Mutational analysis of a minibinder against a winged helix-turn-helix domain

The binder covers a surface of short strands and adjoining loops on its target, a winged helix-turn-helix domain-containing protein from Actinomycetes. Valine, leucine, phenylalanine and proline side chains lie there alongside lysine, arginine and exposed backbone. All structures and outcomes described here are computed predictions, and none comes from a binding experiment.

Target sequence: MMWEEFDPDDGAPGYVHRRVTDHLGSVIEAQNLAPGTRLPGERALASMLGVSIGTVRRALEDLRRRGVVVTLRAKGTFVVAGLGGES

Starting binder, 94 residues: SILGPNEVEMKFVPNRHAAIVVPKKNGEKFLNLLRSKGYTAYGNVYPYEEEEEEEEEDAFFLLIVIIPEDVSEKEARKIFKRVEKLAKKFVKSQ

Structure prediction before any mutation:
């Protein structure tokens, strides 16, 4: 599963940012990304996913809240735990 | 903002992990120190993102420290503070 394997216009129900959140988490898990792996930047993700940068930011905020990623200013967003990580 | 040569940036992450940024020159040695003390830790070197700093071939070392899930929240916070203290002391001694 790759980042860009997402279709925002596939007619699936639910808010787009939640679907993006679940997709990003699924990619992290499917690729078995180690803690400390850097994600693509916000603009790159927006381009890859075909969504607005605001949607990406909302999705990353959700992943941060779950403890799946951490964002460090001027440094990027990094994997901390996969979807299976308990809250 | 670019990390100064004796600075440490640290963030407590939900789910009891710690993200620690140290200067590139300190990173591998500090990772080894943490592992020798029994911590589960990961580390990588990364360049800073272009848009937010000057391009000076600067890099930073990011560590992720896994805090055990079987300790209380209070103990997890004590572990976080212990790691923070170690990081600050280590960078200062270099």
């Amino acid at each position: 599963m790759m980042w860009e394997e997402f279709d925002p216009d596939d007619g699936a129900p639910g808010y787009v940012h939640r679907r993006v959140t679940d997709h990003l988490g699924s990619v992290i898990e499917a690729q078995n990304l180690a803690p400390g792996t850097r994600l693509p930047g916000e603009r790159a993700l927006a381009s890859m996913l075909g969504v607005s940068i605001g949607t990406v930011r909302r999705a990353l905020e959700d992943l941060r809240r779950r403890g799946v990623v951490v964002t460090l200013r001027a440094k990027g967003t990094f994997v901390v735990a996969g979807l299976g990580g308990e809250s | 903002s670019i990390l100064g040569p004796n600075e440490v940036e640290m963030k407590f992450v939900p789910n009891r992990h710690a993200a620690i940024v140290v200067p590139k020159k300190n990173g591998e040695k500090f990772l080894n120190l943490l592992r020798s003390k029994g911590y589960t830790a990961y580390g990588n070197v990364y360049p800073y993102e272009e848009e937010e700093e000057e391009e000076e071939e600067d890099a930073f070392f990011l560590l992720i420290v896994i805090i055990p899930e079987d300790v209380s929240e209070k103990e997890a916070r004590k572990i976080f503070k212990r790691v923070e203290k170690l990081a600050k002391k280590f960078v200062k001694s270099q």

The binder faces this surface with four strands and nearby loops. Each round applies mutations to the incumbent, the best design up to that point.

Round 1. E52R/L62H/E69P alters the binder's Leu62, which rests on target Gly36 and Phe78 from strand 4, and two loop residues: Glu52 grazes target Ala74, and Glu69 has no steady contact. The variant is computed to be strongly unfavorable, and no reliable bound arrangement emerges. A polar histidine may suit Phe78 poorly, although the loop changes could contribute.

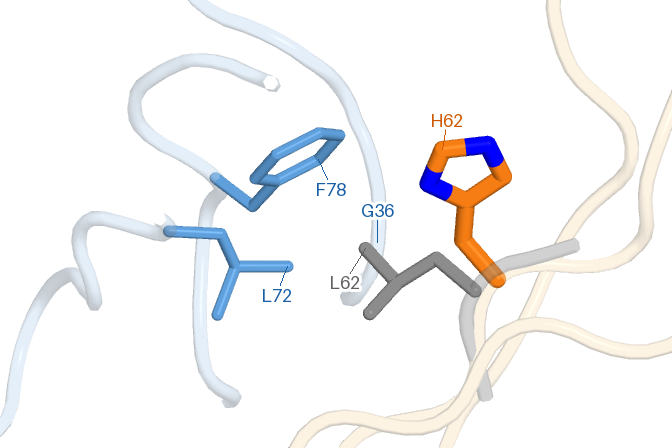
L62H is shown with target Gly36, Leu72 and Phe78, with the old side chain gray, the new one orange and target residues blue. Each close-up shows one of several predicted models, with close polar atoms joined by dashes; a bond that most other predictions lack is treated as absent in the text.

Round 2. V21I/E49L/L62K changes Leu62 together with two binder residues that lie against target Lys75: Val21 on strand 2, and loop residue Glu49, whose backbone also hydrogen-bonds to that of target Ala74. It comes out far behind in the prediction. The binder cannot be placed with confidence, plausibly because lysine brings a charge into a nonpolar contact.

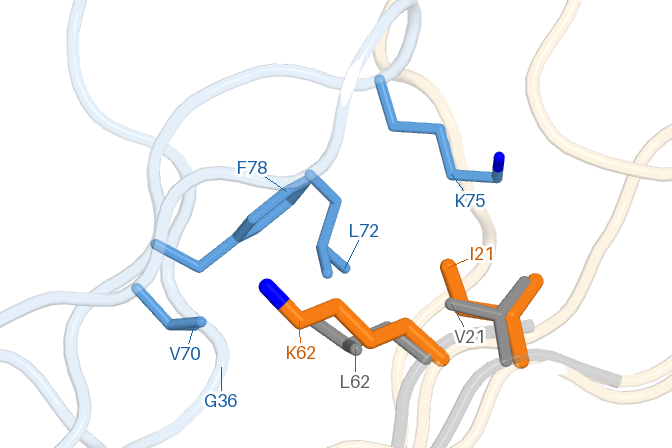
L62K and V21I are laid onto the earlier design's pose, near target Val70, Lys75 and Phe78.

Round 3. K11F/E53K/F60A replaces Lys11 on strand 1, which touches target Val70 and Leu72 and hydrogen-bonds to the Thr71 backbone, and Phe60 on strand 4, which meets target Lys75 and Phe78. Binder loop residue Glu53 has no stable partner. The set is predicted to diminish binding greatly, leaving no well-defined complex. Losing either the large ring or the lysine's hydrogen bond could explain this.

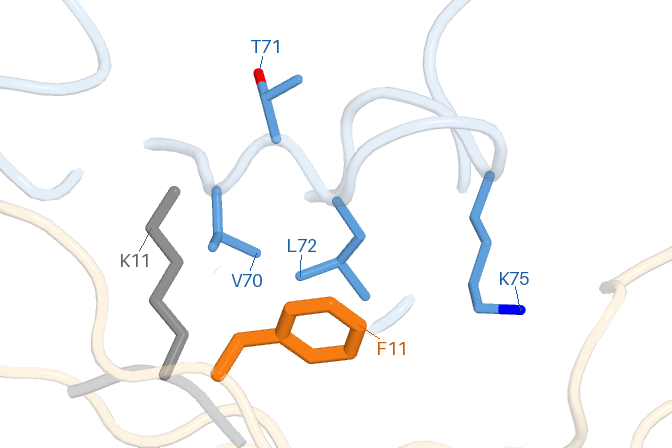
K11F appears beside target Val70, Thr71, Leu72 and Lys75.

Round 4. F12L/P47L/E54A involves one interface residue, Pro47 on strand 3, whose backbone hydrogen-bonds to target Arg38. Phe12 on strand 1 and Glu54 in a loop make no lasting contact. The variant is superior by the score and becomes the incumbent, carrying all three mutations forward. Leu47 keeps the backbone bond and Leu62 gains target Leu72, while hydrogen bonds from Ser1 to target Lys75 and from Tyr46 to the target's Arg38 backbone disappear. The sheet may settle differently, but the contacts do not clearly explain the gain.

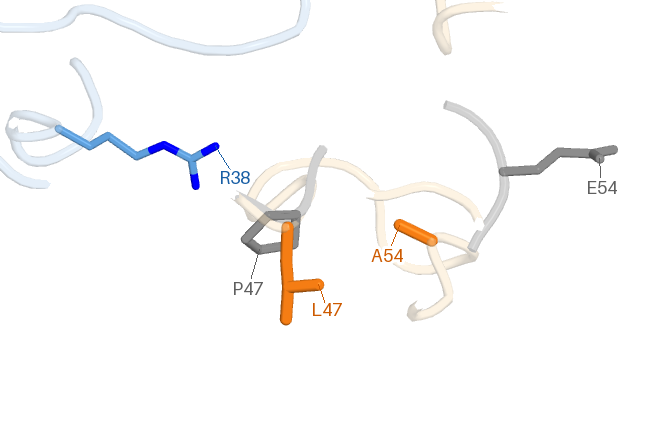
P47L and E54A are drawn with target Arg38.

Round 5. E9Y/N15M/F60E replaces the Phe60 ring, the strand 1 glutamate that forms a salt bridge with target Lys75, and a loop asparagine that hydrogen-bonds to the backbone of target Gly67. By the model, this design is much less likely to bind, and its position is unresolved. Glutamate is probably a poor partner for target Phe78, and the lost salt bridge may add to the cost.

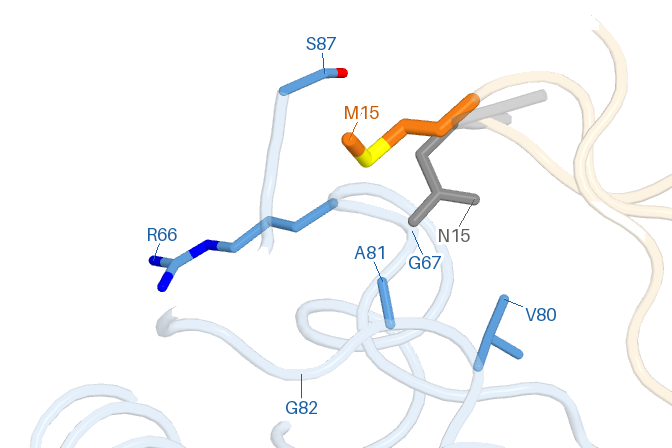
N15M is shown among target Arg66, Gly67, Val80 and Ser87.

Round 6. K11S/L47Y/L62W shortens Lys11, which contacts target Val70 and Thr71, and enlarges both Leu47, backbone-bonded to target Arg38, and Leu62, seated against target Leu72 and Phe78. The result is far inferior by the score, with no dependable docking. Tryptophan may be too bulky at position 62, and serine is probably too short to do the lysine's job.

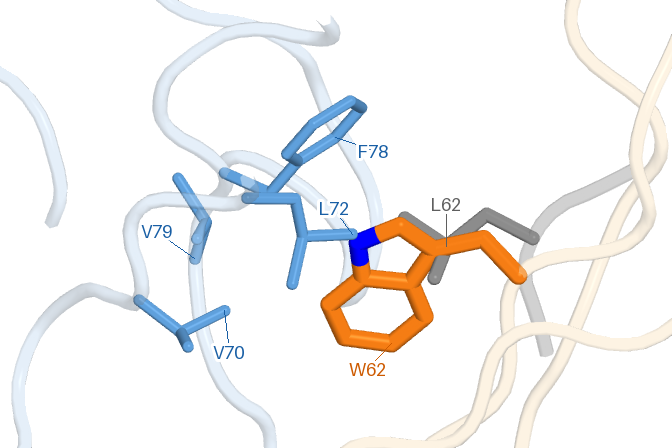
L62W is pictured with target Val70, Leu72, Phe78 and Val79.

Round 7. Y48T/E49M/E51R alters the loop after strand 3. In the incumbent, Tyr48 leans on target Lys75, Glu49 forms a salt bridge with target Arg38, and Glu51 brushes target Ala74. The change is computed to be unfavorable. Thr48 only skims Arg38 and Ala74, Met49 touches Arg38 without pairing charges, and Arg51 finds no partner. Binder Ile64 gains target Val80, while Leu62 loses target Leu72. A less acidic loop without its aromatic ring likely fits this basic edge less well.

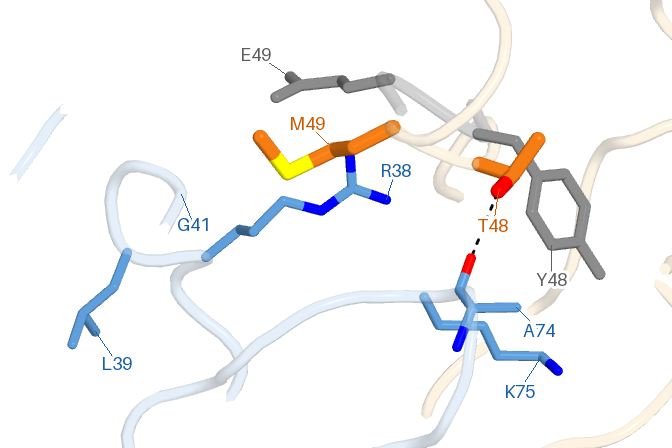
E49M and Y48T appear near target Arg38, Ala74 and Lys75.

Round 8. S1G/N15E/E73K changes Ser1, in glancing contact with target Ala74 and Lys75, Asn15, bonded to target Gly67, and Glu73, which lies outside the interface on helix 2. The variant comes out about level in the prediction, so the incumbent stays. Gly1 keeps the light contacts and Glu15 has no steady ones, suggesting that the bond to Gly67 is dispensable.

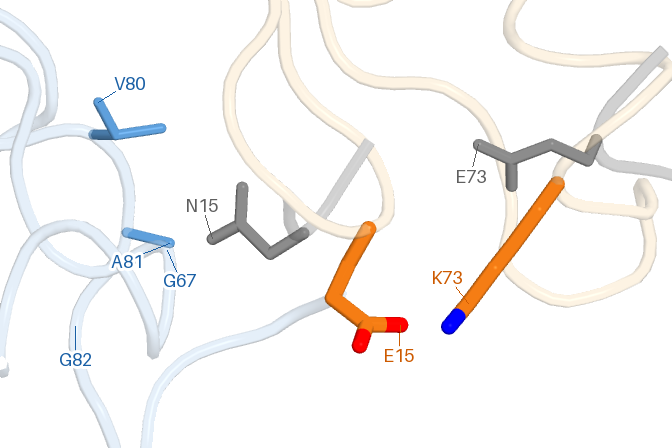
N15E and E73K are displayed with target Gly67, Val80, Ala81 and Gly82.

Round 9. E49D/F60E/S93Q shortens the acid paired with target Arg38, replaces the ring against target Lys75 and Phe78, and changes the noncontacting Ser93 on helix 2. It is predicted to diminish binding sharply, and no credible complex forms. The mutation shared with round 5 is F60E, which suggests that a negative charge near Lys75 cannot substitute for aromatic packing.

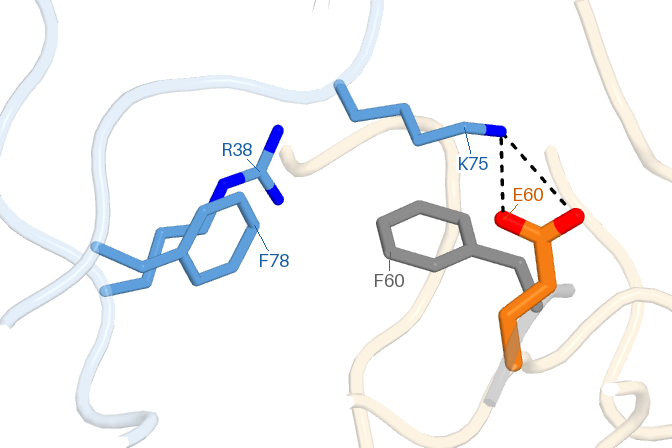
F60E is shown beside target Arg38, Lys75 and Phe78.

Round 10. L47V/F60N/I64F changes Leu47 at target Arg38, Phe60 at target Lys75 and Phe78, and Ile64, which rests on target Pro35 from strand 4. The design falls far behind in the prediction, with its placement uncertain. Loss of the Phe60 ring could suffice, so little can be concluded about the other two mutations.

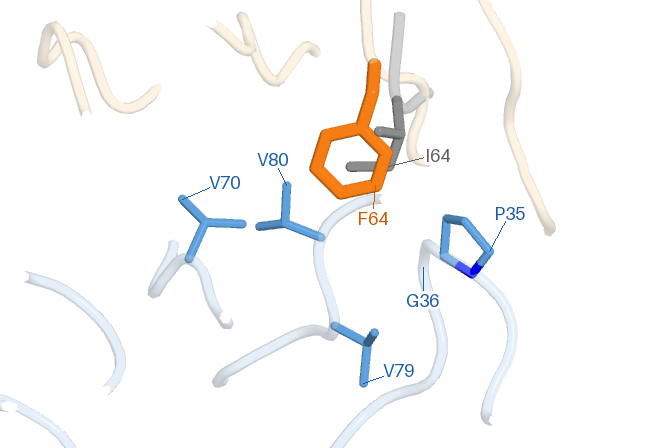
I64F is drawn with target Pro35, Gly36, Val70 and Val80.

Round 11. S1D/E9Y/H17L replaces the lightly engaged Ser1, the Glu9 that pairs with target Lys75, and His17 on strand 2, which touches target Val80 and Ala81 and hydrogen-bonds to the latter's backbone. The variant is less likely to bind, by the model. Asp1 forms a salt bridge with target Arg73, Tyr9 meets target Leu72, and Leu17 reaches target Val80 and Leu83. However, Lys11 loses its packing against target Val70, as does Val13 against Val80. The new contacts apparently do not repay these losses and that of the Lys75 salt bridge.

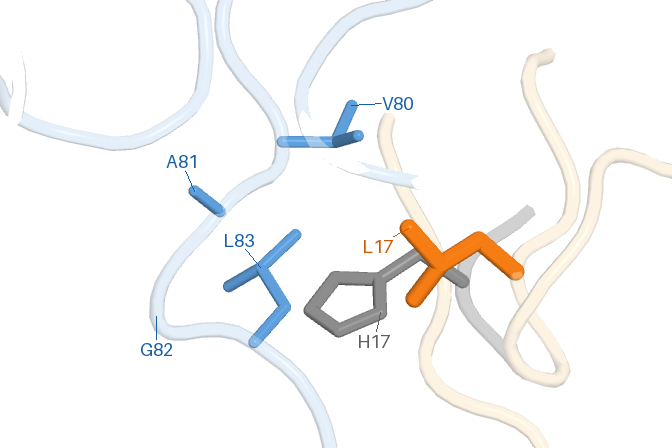
H17L appears alongside target Val80, Ala81, Gly82 and Leu83.

Round 12. K11Q/V13F/E49Q neutralizes Lys11, at target Val70 and Thr71, and Glu49, at target Arg38. It also enlarges Val13, a strand 1 residue nestled among target Gly67, Val70 and Val80. The combination is inferior by the score, and no trustworthy binding mode is found. Phenylalanine may crowd the valine's site, though either glutamine could also be responsible.

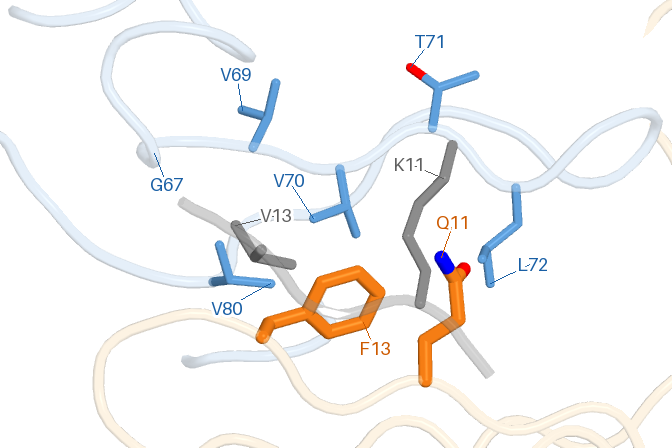
V13F and K11Q are pictured with target Gly67, Val70, Thr71 and Val80.

Round 13. V13D/A19S/E49Q puts polar groups at Val13 and at Ala19 on strand 2, both in contact with target Val70, and removes the charge facing target Arg38. It is computed to be unfavorable. Asp13 retains only Val70, which Ser19 scarcely reaches. Gln49 still lies against Arg38 and makes a backbone hydrogen bond with target Ala74, but has no salt bridge. Reduced nonpolar packing and the missing ion pair are both plausible causes.

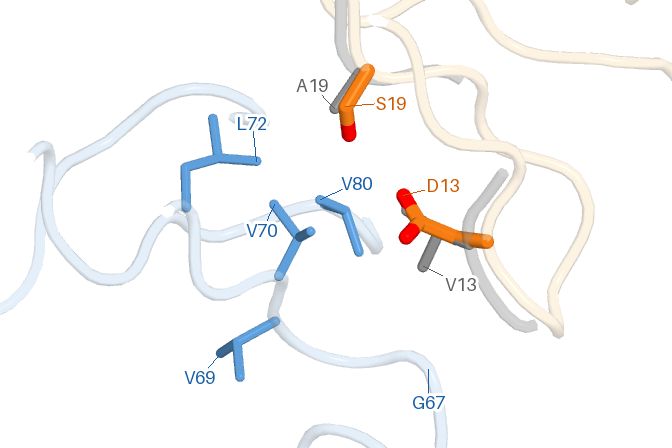
V13D and A19S are shown near target Gly67, Val70, Leu72 and Val80.

Round 14. E51R/F60A/L62F removes the ring at Phe60, against target Lys75 and Phe78, and adds one at Leu62, against target Leu72 and Phe78. It also reverses the charge of Glu51, which grazes target Ala74. The model makes this variant far less likely to bind and gives it no settled position. A ring at position 62 apparently cannot stand in for one at 60.

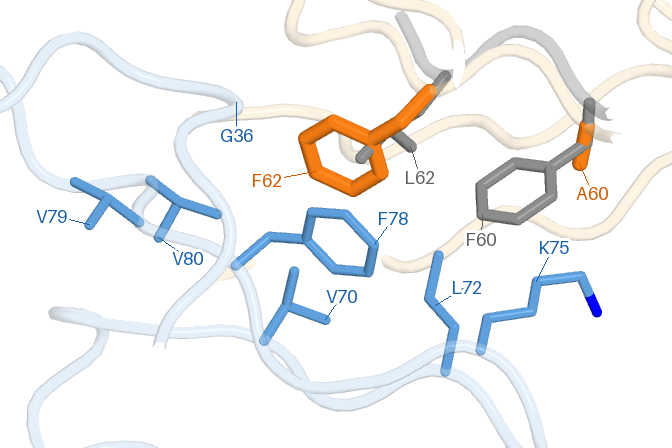
L62F and F60A are displayed with target Leu72, Lys75 and Phe78.

Round 15. Y42D/E50V/E51G replaces Tyr42, which covers target Pro35 from strand 3, and two loop glutamates in faint contact with target Gly41 and Ala74. It is predicted to diminish binding severely, with no reliable complex. Aromatic rings stack well on proline, so losing the tyrosine is a reasonable explanation, although the loop also loses negative charge.

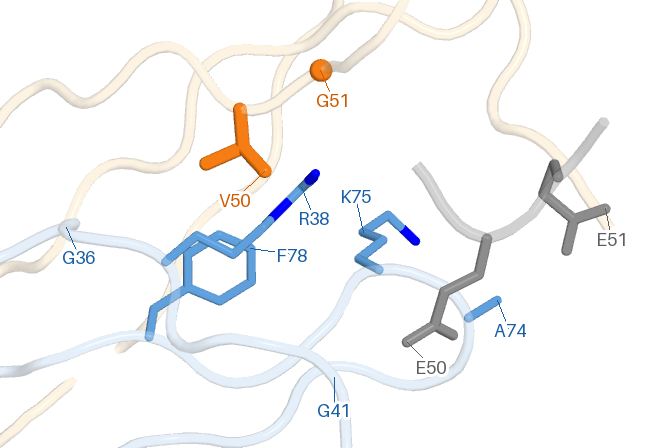
E50V and E51G are laid onto the earlier design's pose, near target Arg38, Gly41 and Ala74.

Round 16. H17A/V83I/S93K trims His17, which contacts target Val80 and Ala81, and changes two helix 2 residues that have no steady target contact. The variant comes out far ahead in the prediction and becomes the incumbent. Ala17 only brushes Val80, the binder shifts, and its Arg16 gains a hydrogen bond to the backbone of target Gly84. The smaller side chain may allow a better seating, but its effect cannot be separated from the helix mutations.

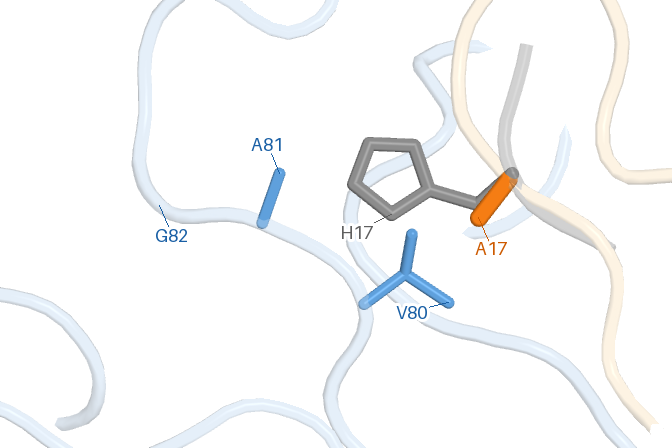
H17A is drawn beside target Val80, Ala81 and Gly82.

The best design overall combines F12L/P47L/E54A with H17A/V83I/S93K. It is far superior to the start by the score, and its interface is predicted with confidence.

Final sequence: SILGPNEVEMKLVPNRAAAIVVPKKNGEKFLNLLRSKGYTAYGNVYLYEEEEEAEEEDAFFLLIVIIPEDVSEKEARKIFKRIEKLAKKFVKKQ

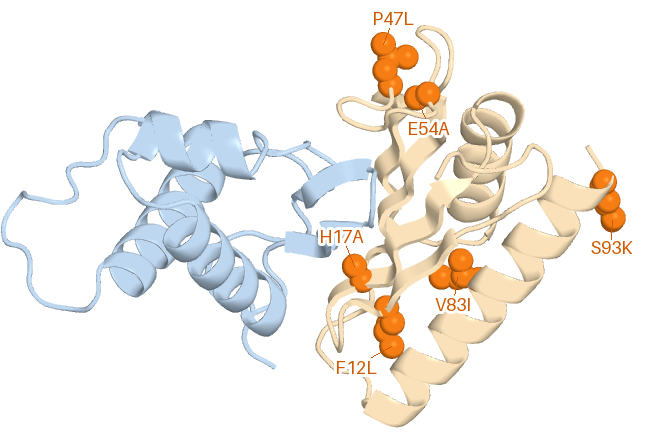
The final complex is shown with the target pale blue, the binder pale orange and side chains that differ from the start as orange spheres.

Because mutations always come in groups, preferences at single positions remain inferences. The predictions favor a nonpolar center, with an aromatic ring at binder position 60 against target Lys75 and Phe78, and a medium-sized aliphatic residue, Leu62, beside it. Around these, the favored design keeps compact Val13 and Ala19 on target Val70, Tyr42 and Ile64 on target Pro35, and the long Lys11 reaching the target's Thr71 backbone. At the rim, the predictions favor acids facing the target's bases: Glu9 with Lys75, Glu49 with Arg38 and, in the final complex, Glu50 with Arg43. A small residue at position 17 appears suitable, with Arg16 engaging the target's C-terminal loop. The predictions argue against small or polar residues at 60, polar or bulky ones at 62, aspartate at 13 or 42, a large ring at 13, and giving up the salt bridges of Glu9 and Glu49.